Student: How can a binder cover a greasy helical patch while also suiting the charged and polar groups around it? That is the problem at this site on Cmr5, a CRISPR type III-B/RAMP module-associated protein from Anaerostipes.

The target sequence is: MENHFVDLNRRRALDSYHVINYLIEYIEESKDLGNPKVQGSIKSKREQLRTICRKLPVLMRDNGFIITFAFLKGKGTSSIEQKIFEQSMKWISFVFSIPKEADNAFTYIINEVSQKEYMMISREIIKYFVWLKRHAEMEISN

The starting minibinder, 85 residues long, is: MTQDEVRDLLIKVAKVDKKAKDKKVAVEFVIIVIKDLLQRFPSKMTPEFRKLLRSILSSLQKAYDSGDPDVMKKAFEDAIAELES

In silico complex, binder last:
């Protein structure tokens, strides 16, 4: 049953929490966690995830929606950054009722939505990235 | 962004999008990125580099209009080669 009364900030916090845990699980991906070399590699990759998430709000502020998402996509289809691209576009598609896959949602936003909607989407992405940053900082000790 | 950062970004995105299943969406994405870079950072690029980007943009637009995935892939390959040269 969908909740007809939606606290968007609570939903944003929950969705981004699940995304951070999904990304940590992707990094750990059925590896021998008892092996010290594997533990060192996992720690390094978790630190990289923490670092990119800390940068996301600033990337949006400095470069805007288009270039920030180009940076994420440009890291390659298996990268953590590509998964952040996909999950962030999935969140945006949910909030703004865009029934499109990540790349199609991106081009739709640039070409089809009103200027007002574009600004609202950009603000929502920044808020979502602030939550990704918070969760990464809490879930990945440094 | 510096000119070297723009070049590096475009090479990376084009290499990913050359392999995309939906070439039309992929070409459109790169067209959008090039247009935005030209609008936001024109003073960070030499006139020669801006001319190169406009040439790549024209080739990608023609490839997009063709609707042919092989033409679009070729346009990506040519763009990558020019950016790396």
């Amino acid at each position: 049953m969908e909740n007809h009364f939606v606290d968007l900030n609570r939903r944003r916090a929950l969705d981004s929490y699940h995304v951070i845990n999904y990304l940590i699980e992707y990094i750990e991906e059925s590896k021998d966690l008892g092996n010290p070399k594997v533990q060192g590699s996992i720690k390094s990759k978790r630190e990289q995830l923490r670092t990119i998430c800390r940068k996301l709000p600033v990337l949006m502020r400095d470069n805007g929606f288009i270039i920030t998402f180009a940076f994420l996509k440009g890291k390659g289809t298996s990268s953590i950054e590509q998964k952040i691209f996909e999950q962030s576009m999935k969140w945006i598609s949910f909030v703004f009722s865009i029934p499109k896959e990540a790349d199609n949602a991106f081009t739709y936003i640039i070409n089809e939505v009103s200027q007002k909607e574009y600004m609202m989407i950009s603000r929502e992405i920044i808020k979502y990235f602030v939550w990704l940053k918070r969760h990464a900082e809490m879930e990945i000790s440094n | 962004m510096t000119q070297d950062e723009v070049r590096d970004l475009l090479i990376k995105v084009a290499k990913v999008d050359k392999k995309a299943k939906d070439k039309k969406v992929a070409v459109e994405f790169v067209i959008i990125v090039i247009k935005d870079l030209l609008q936001r950072f024109p003073s960070k690029m030499t006139p020669e580099f801006r001319k190169l980007l406009r040439s790549i943009l024209s080739s990608l637009q023609k490839a997009y209009d063709s609707g042919d995935p092989d033409v679009m892939k070729k346009a990506f390959e040519d763009a990558i080669a020019e950016l790396e040269s």

Tutor: The structures and effects we discuss are a structural model's predictions, plausible but not confirmed by experiment. The binder begins with L9, V13, F29, I32 and V33, on its first two helices, over the target's nonpolar I66, A70, F71, F106 and I110. Around them, binder D17, E28 and R40 meet target K73, N111 and N63, respectively.

Student: What happens with I to Q at position 32, V to M at 33 and R to V at 40?

Tutor: This variant is predicted to diminish binding sharply, so the starting design remains the current lead. On helix 2, I32 and V33 lie against target I66, T107, I110 and A70, while R40 hydrogen-bonds to the target's N63 backbone. The variant has no reliable placement, so its contacts are unknown.

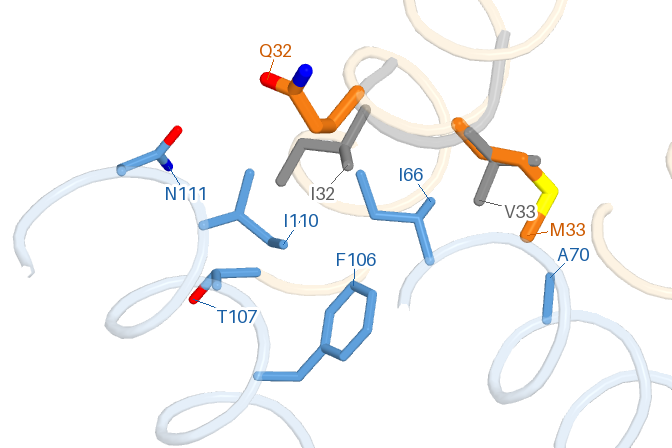
I to Q at 32 and V to M at 33, overlaid on the earlier pose, with old side chains gray, new ones orange, and target residues including I66, A70 and I110 blue. The close-ups each come from a single predicted structure, whose polar contacts are dashed; the text counts only contacts that most of the models share.

Student: And D to E at position 17, D to E at 36 and L to P at 37?

Tutor: Together they are predicted to boost binding greatly, and all three enter the current lead. On helix 1, E17 keeps the salt bridge to target K73 and now also rests against it. On helix 2, E36 reaches target I67 as well as I66, while P37 gives up leucine's contact with I67. Glutamate's extra methylene may help, but no mutation can be credited alone.

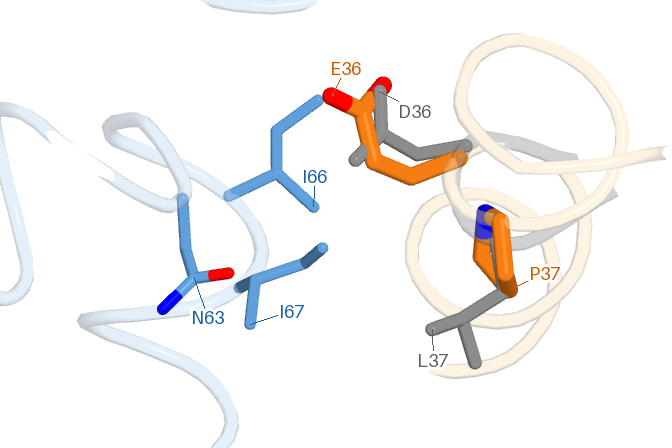
D to E at 36 and L to P at 37, near target N63, I66 and I67.

Student: What about V to W at position 16, V to H at 25 and E to D at 36?

Tutor: Predicted binding diminishes steeply. In the current lead, V16 touches target G74, V25 touches target D103, and E36 spans target I66 and I67. Added bulk or lost reach could matter, but the variant's pose is too uncertain to tell.

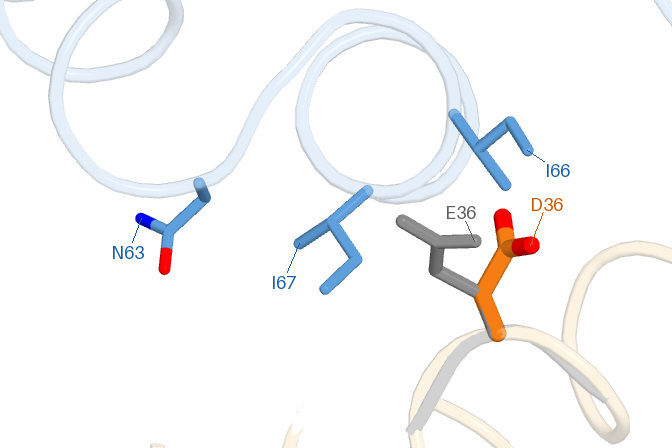
E to D at 36, overlaid on the earlier pose beside target N63, I66 and I67.

Student: How do A to G at position 26 and V to A at 27 fare?

Tutor: They are predicted to boost binding, and both carry forward. Neither helix 2 position steadily touches the target, before or after. Binder E17 stops resting against target K73 but keeps its salt bridge. The contacts don't explain the gain.

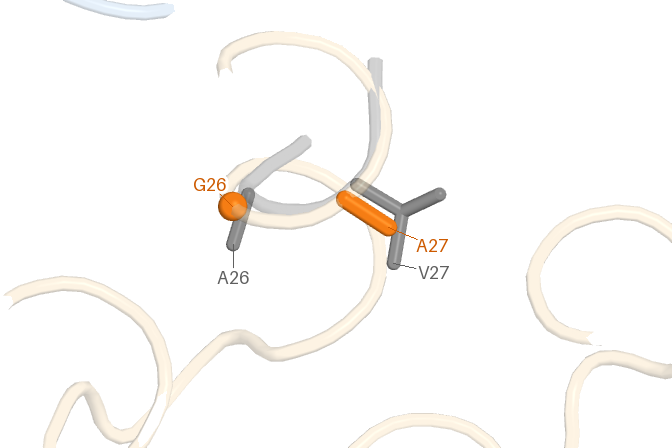
A to G at 26 and V to A at 27, with no target residue close enough to show.

Student: Suppose we take just R to L at position 40?

Tutor: That is predicted to diminish binding greatly. Arginine donates a hydrogen bond to the backbone of target N63, whereas leucine's side chain has no donor and only grazes that residue. Losing this bond is the likely cause.

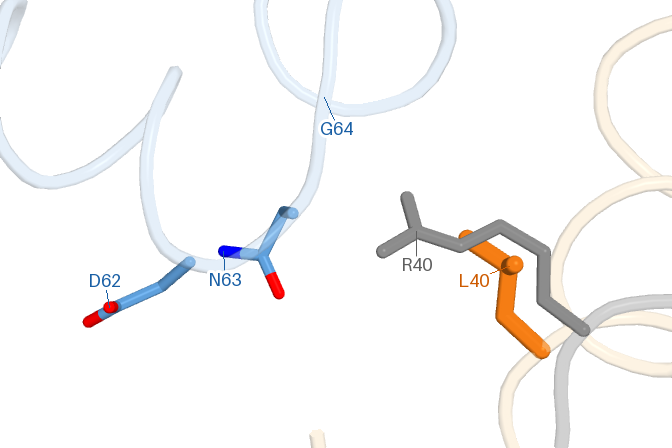
R to L at 40, beside target D62, N63 and G64.

Student: What of M to F at position 1, L to V at 9 and F to I at 29?

Tutor: Binding is predicted to diminish severely, and no dependable pose emerges. The current lead's M1 touches target I67, its L9 covers target I67, A70 and F71, and its F29 nestles among target A70, K73, F85 and F106. Smaller side chains at 9 and 29 might leave gaps.

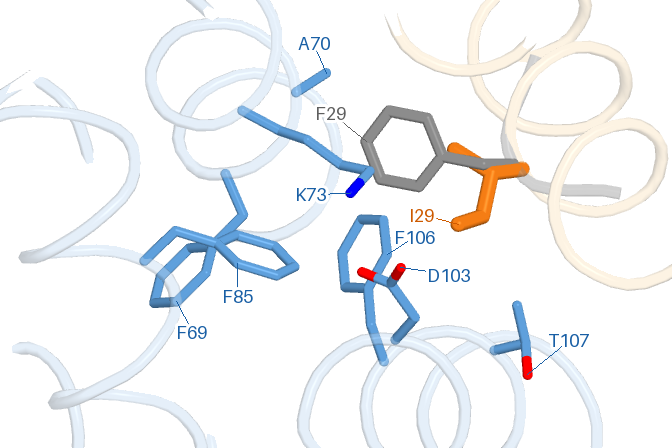
F to I at 29, with target residues including A70, K73, F85 and F106.

Student: And E to L at position 28?

Tutor: By itself, this mutation is predicted to diminish binding strongly. Leucine on helix 2 still touches target T107 but cannot make glutamate's hydrogen bond to target N111. Elsewhere, binder L9, V25 and F29 lose target I67, D103 and F85, respectively, though binder F41 gains I67. The hydrogen bond may help seat the whole helix.

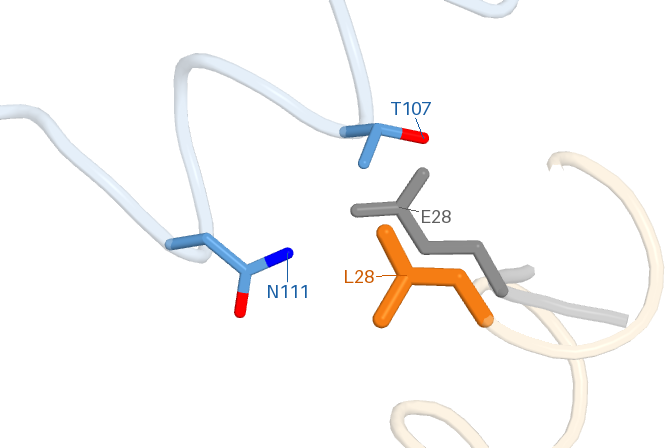
E to L at 28, next to target T107 and N111.

Student: What follows from M to Y at position 1 and F to L at 29?

Tutor: The pair is predicted to diminish binding by a wide margin. Leucine may underfill the ring's place by target F85 and F106, or tyrosine may fit poorly where methionine meets target I67. Without a trustworthy pose, both remain guesses.

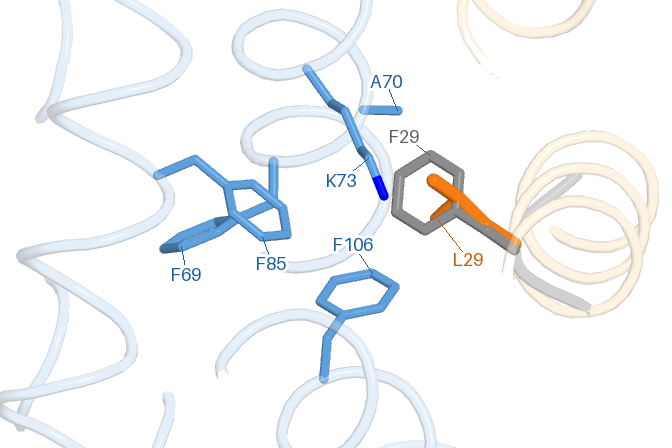
F to L at 29, overlaid on the earlier pose near target A70, K73, F85 and F106.

Student: How about E to K at position 28, I to A at 32 and R to E at 40?

Tutor: These are predicted to diminish binding heavily. Binder K28 touches target T107 and N111 without the hydrogen bond. Alanine keeps target I110 but loses I66 and T107, binder E40 has no lasting contact, and binder F29 leaves target F85. Polar and nonpolar losses probably both contribute.

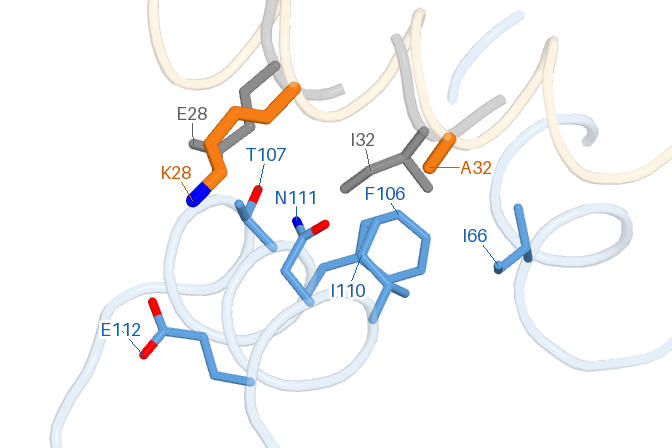
I to A at 32 and E to K at 28, near target I66, T107, I110 and N111.

Student: What do K to M at position 12 and F to Y at 29 do?

Tutor: They greatly diminish predicted binding. On helix 1, M12 keeps target G74, adds F71 and removes a positive charge near target K75. But binder Y29 loses target A70, K73 and F85, lying against F106 and I110, and other contacts rearrange. The hydroxyl may be hard to bury there, though its effect isn't isolated.

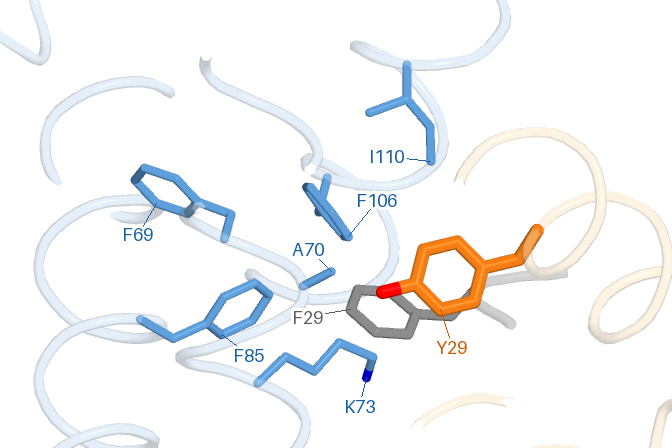
F to Y at 29, with target residues including A70, F85, F106 and I110.

Student: And P to G at position 42, L to A at 57 and Y to K at 64?

Tutor: Predicted binding is about unchanged, so the current lead stays. Position 42, in a loop, and the others, on helix 3, make no steady target contact in either form. Target I67 trades binder L9 for F41.

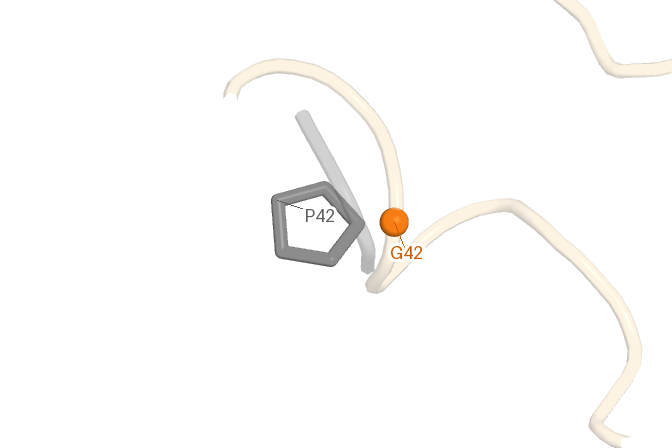
P to G at 42, with no target residue near enough to draw.

Student: What about M to Q at position 1, I to L at 32 and R to D at 40?

Tutor: This combination is predicted to diminish binding drastically and cannot be placed with confidence. Aspartate cannot replace arginine as a donor to target N63. The other mutations alter side chains that meet target I67, I66, T107 and I110, so they may share the blame.

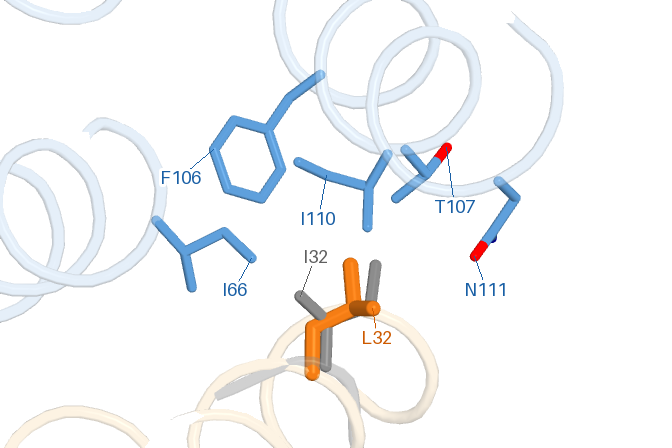
I to L at 32, overlaid on the earlier pose near target I66, T107 and I110.

Student: How does K to R at position 12 do alongside E to L at 28?

Tutor: The variant is predicted to diminish binding sharply. Like lysine, binder R12 touches target G74 and holds a positive charge near target K75. Binder L28 touches target T107 and N111 but lacks the hydrogen bond. That mutation does comparable harm alone, so it could account for this result.

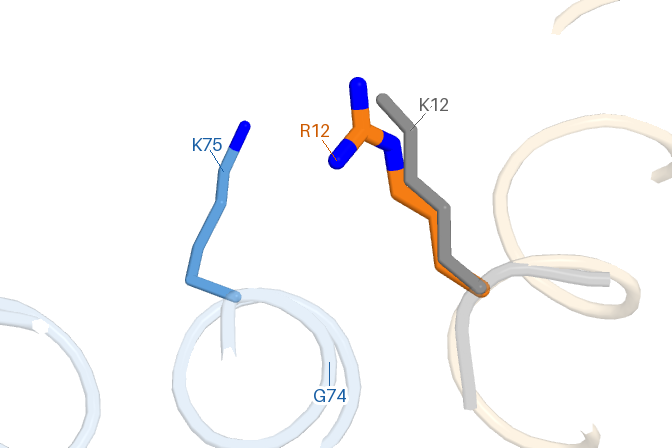
K to R at 12, beside target G74 and K75.

Student: And Y to K at position 64 alone?

Tutor: It leaves predicted binding essentially level and is not kept. Neither side chain engages the target from this helix 3 position.

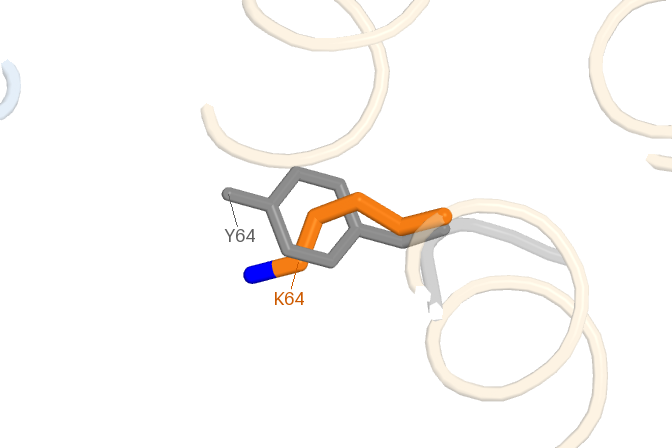
Y to K at 64, with no target residue close enough to appear.

Student: What comes of E to P at position 17, F to I at 29 and E to D at 36?

Tutor: Binding is predicted to diminish greatly, with no credible pose. Proline cannot keep the salt bridge to target K73 and may distort helix 1. Isoleucine removes the ring beside target F106, and aspartate may fall short of target I67. Their effects can't be separated.

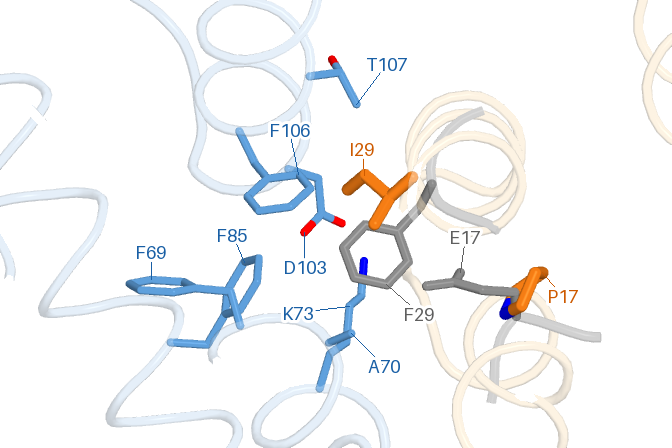
F to I at 29 and E to P at 17, overlaid on the earlier pose near target K73, F85 and F106.

Student: How about K to T at position 12 and I to N at 32?

Tutor: They are predicted to diminish binding strongly. Binder T12 keeps target G74 and drops the charge near K75. Binder N32 keeps target I110 and gains a hydrogen bond to N111 but loses I66 and T107, while binder L9 and F29 lose target I67 and F85. The new bond seemingly cannot repay the lost packing.

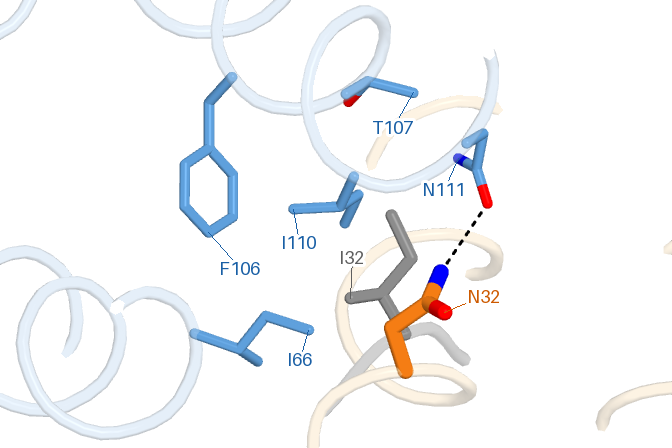
I to N at 32, near target I66, T107, I110 and N111.

Student: What does F to L at position 76 do?

Tutor: It is predicted to boost binding and joins the current lead. Neither residue, on helix 4, has a steady target contact, so the interface offers no explanation. An effect on the binder's own packing is possible.

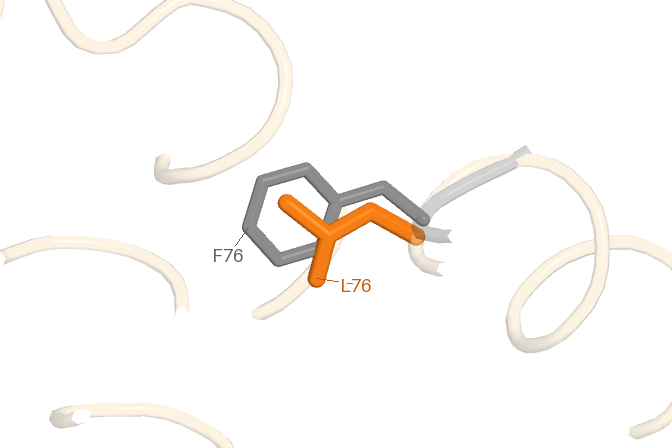
F to L at 76, with no target residue within drawing range.

Student: Which design comes out best overall?

Tutor: The one carrying E17, G26, A27, E36, P37 and L76. These mutations together are predicted to boost binding greatly over the start, with a confidently modelled interface.

Its sequence is: MTQDEVRDLLIKVAKVEKKAKDKKVGAEFVIIVIKEPLQRFPSKMTPEFRKLLRSILSSLQKAYDSGDPDVMKKALEDAIAELES

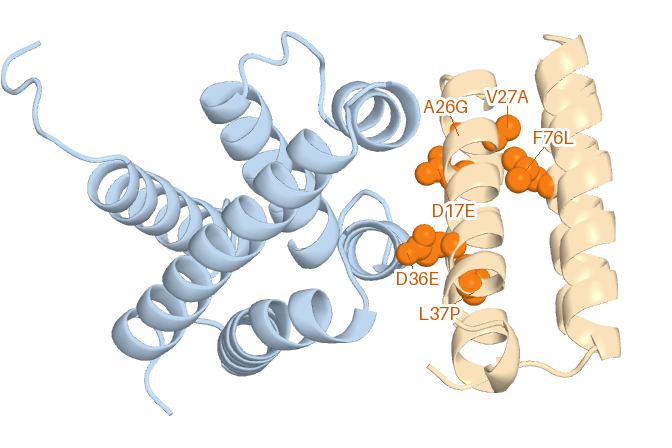
The final complex, with the target pale blue, the binder pale orange and side chains that differ from the start as orange spheres.

Student: So what does this target want from a binder?

Tutor: The predictions favor a closely fitted nonpolar center. Binder F29 sets its ring among target A70, K73, F85 and F106, and binder I32 meets target I66, F106, T107 and I110. Binder M1, L9, V13 and V33 cover the target's I67, A70 and F71. Every variant altering 29 or 32 fares far worse, though always with other mutations present.

At the rim, they favor specific polar partners: binder R40 donating to the backbone of target N63, and binder E28 accepting from target N111. Single mutations support both, so avoid swapping these for nonpolar side chains. Glutamates at 17 and 36, reaching target K73 and the I66 and I67 pair, are favored as a package with binder P37.

Away from the interface, smaller residues at 26 and 27 together, and at 76, improve predicted binding for unclear reasons. Within it, the predictions argue against shrinking, reshaping or adding polarity to the central side chains, and against giving up the rim's hydrogen bonds.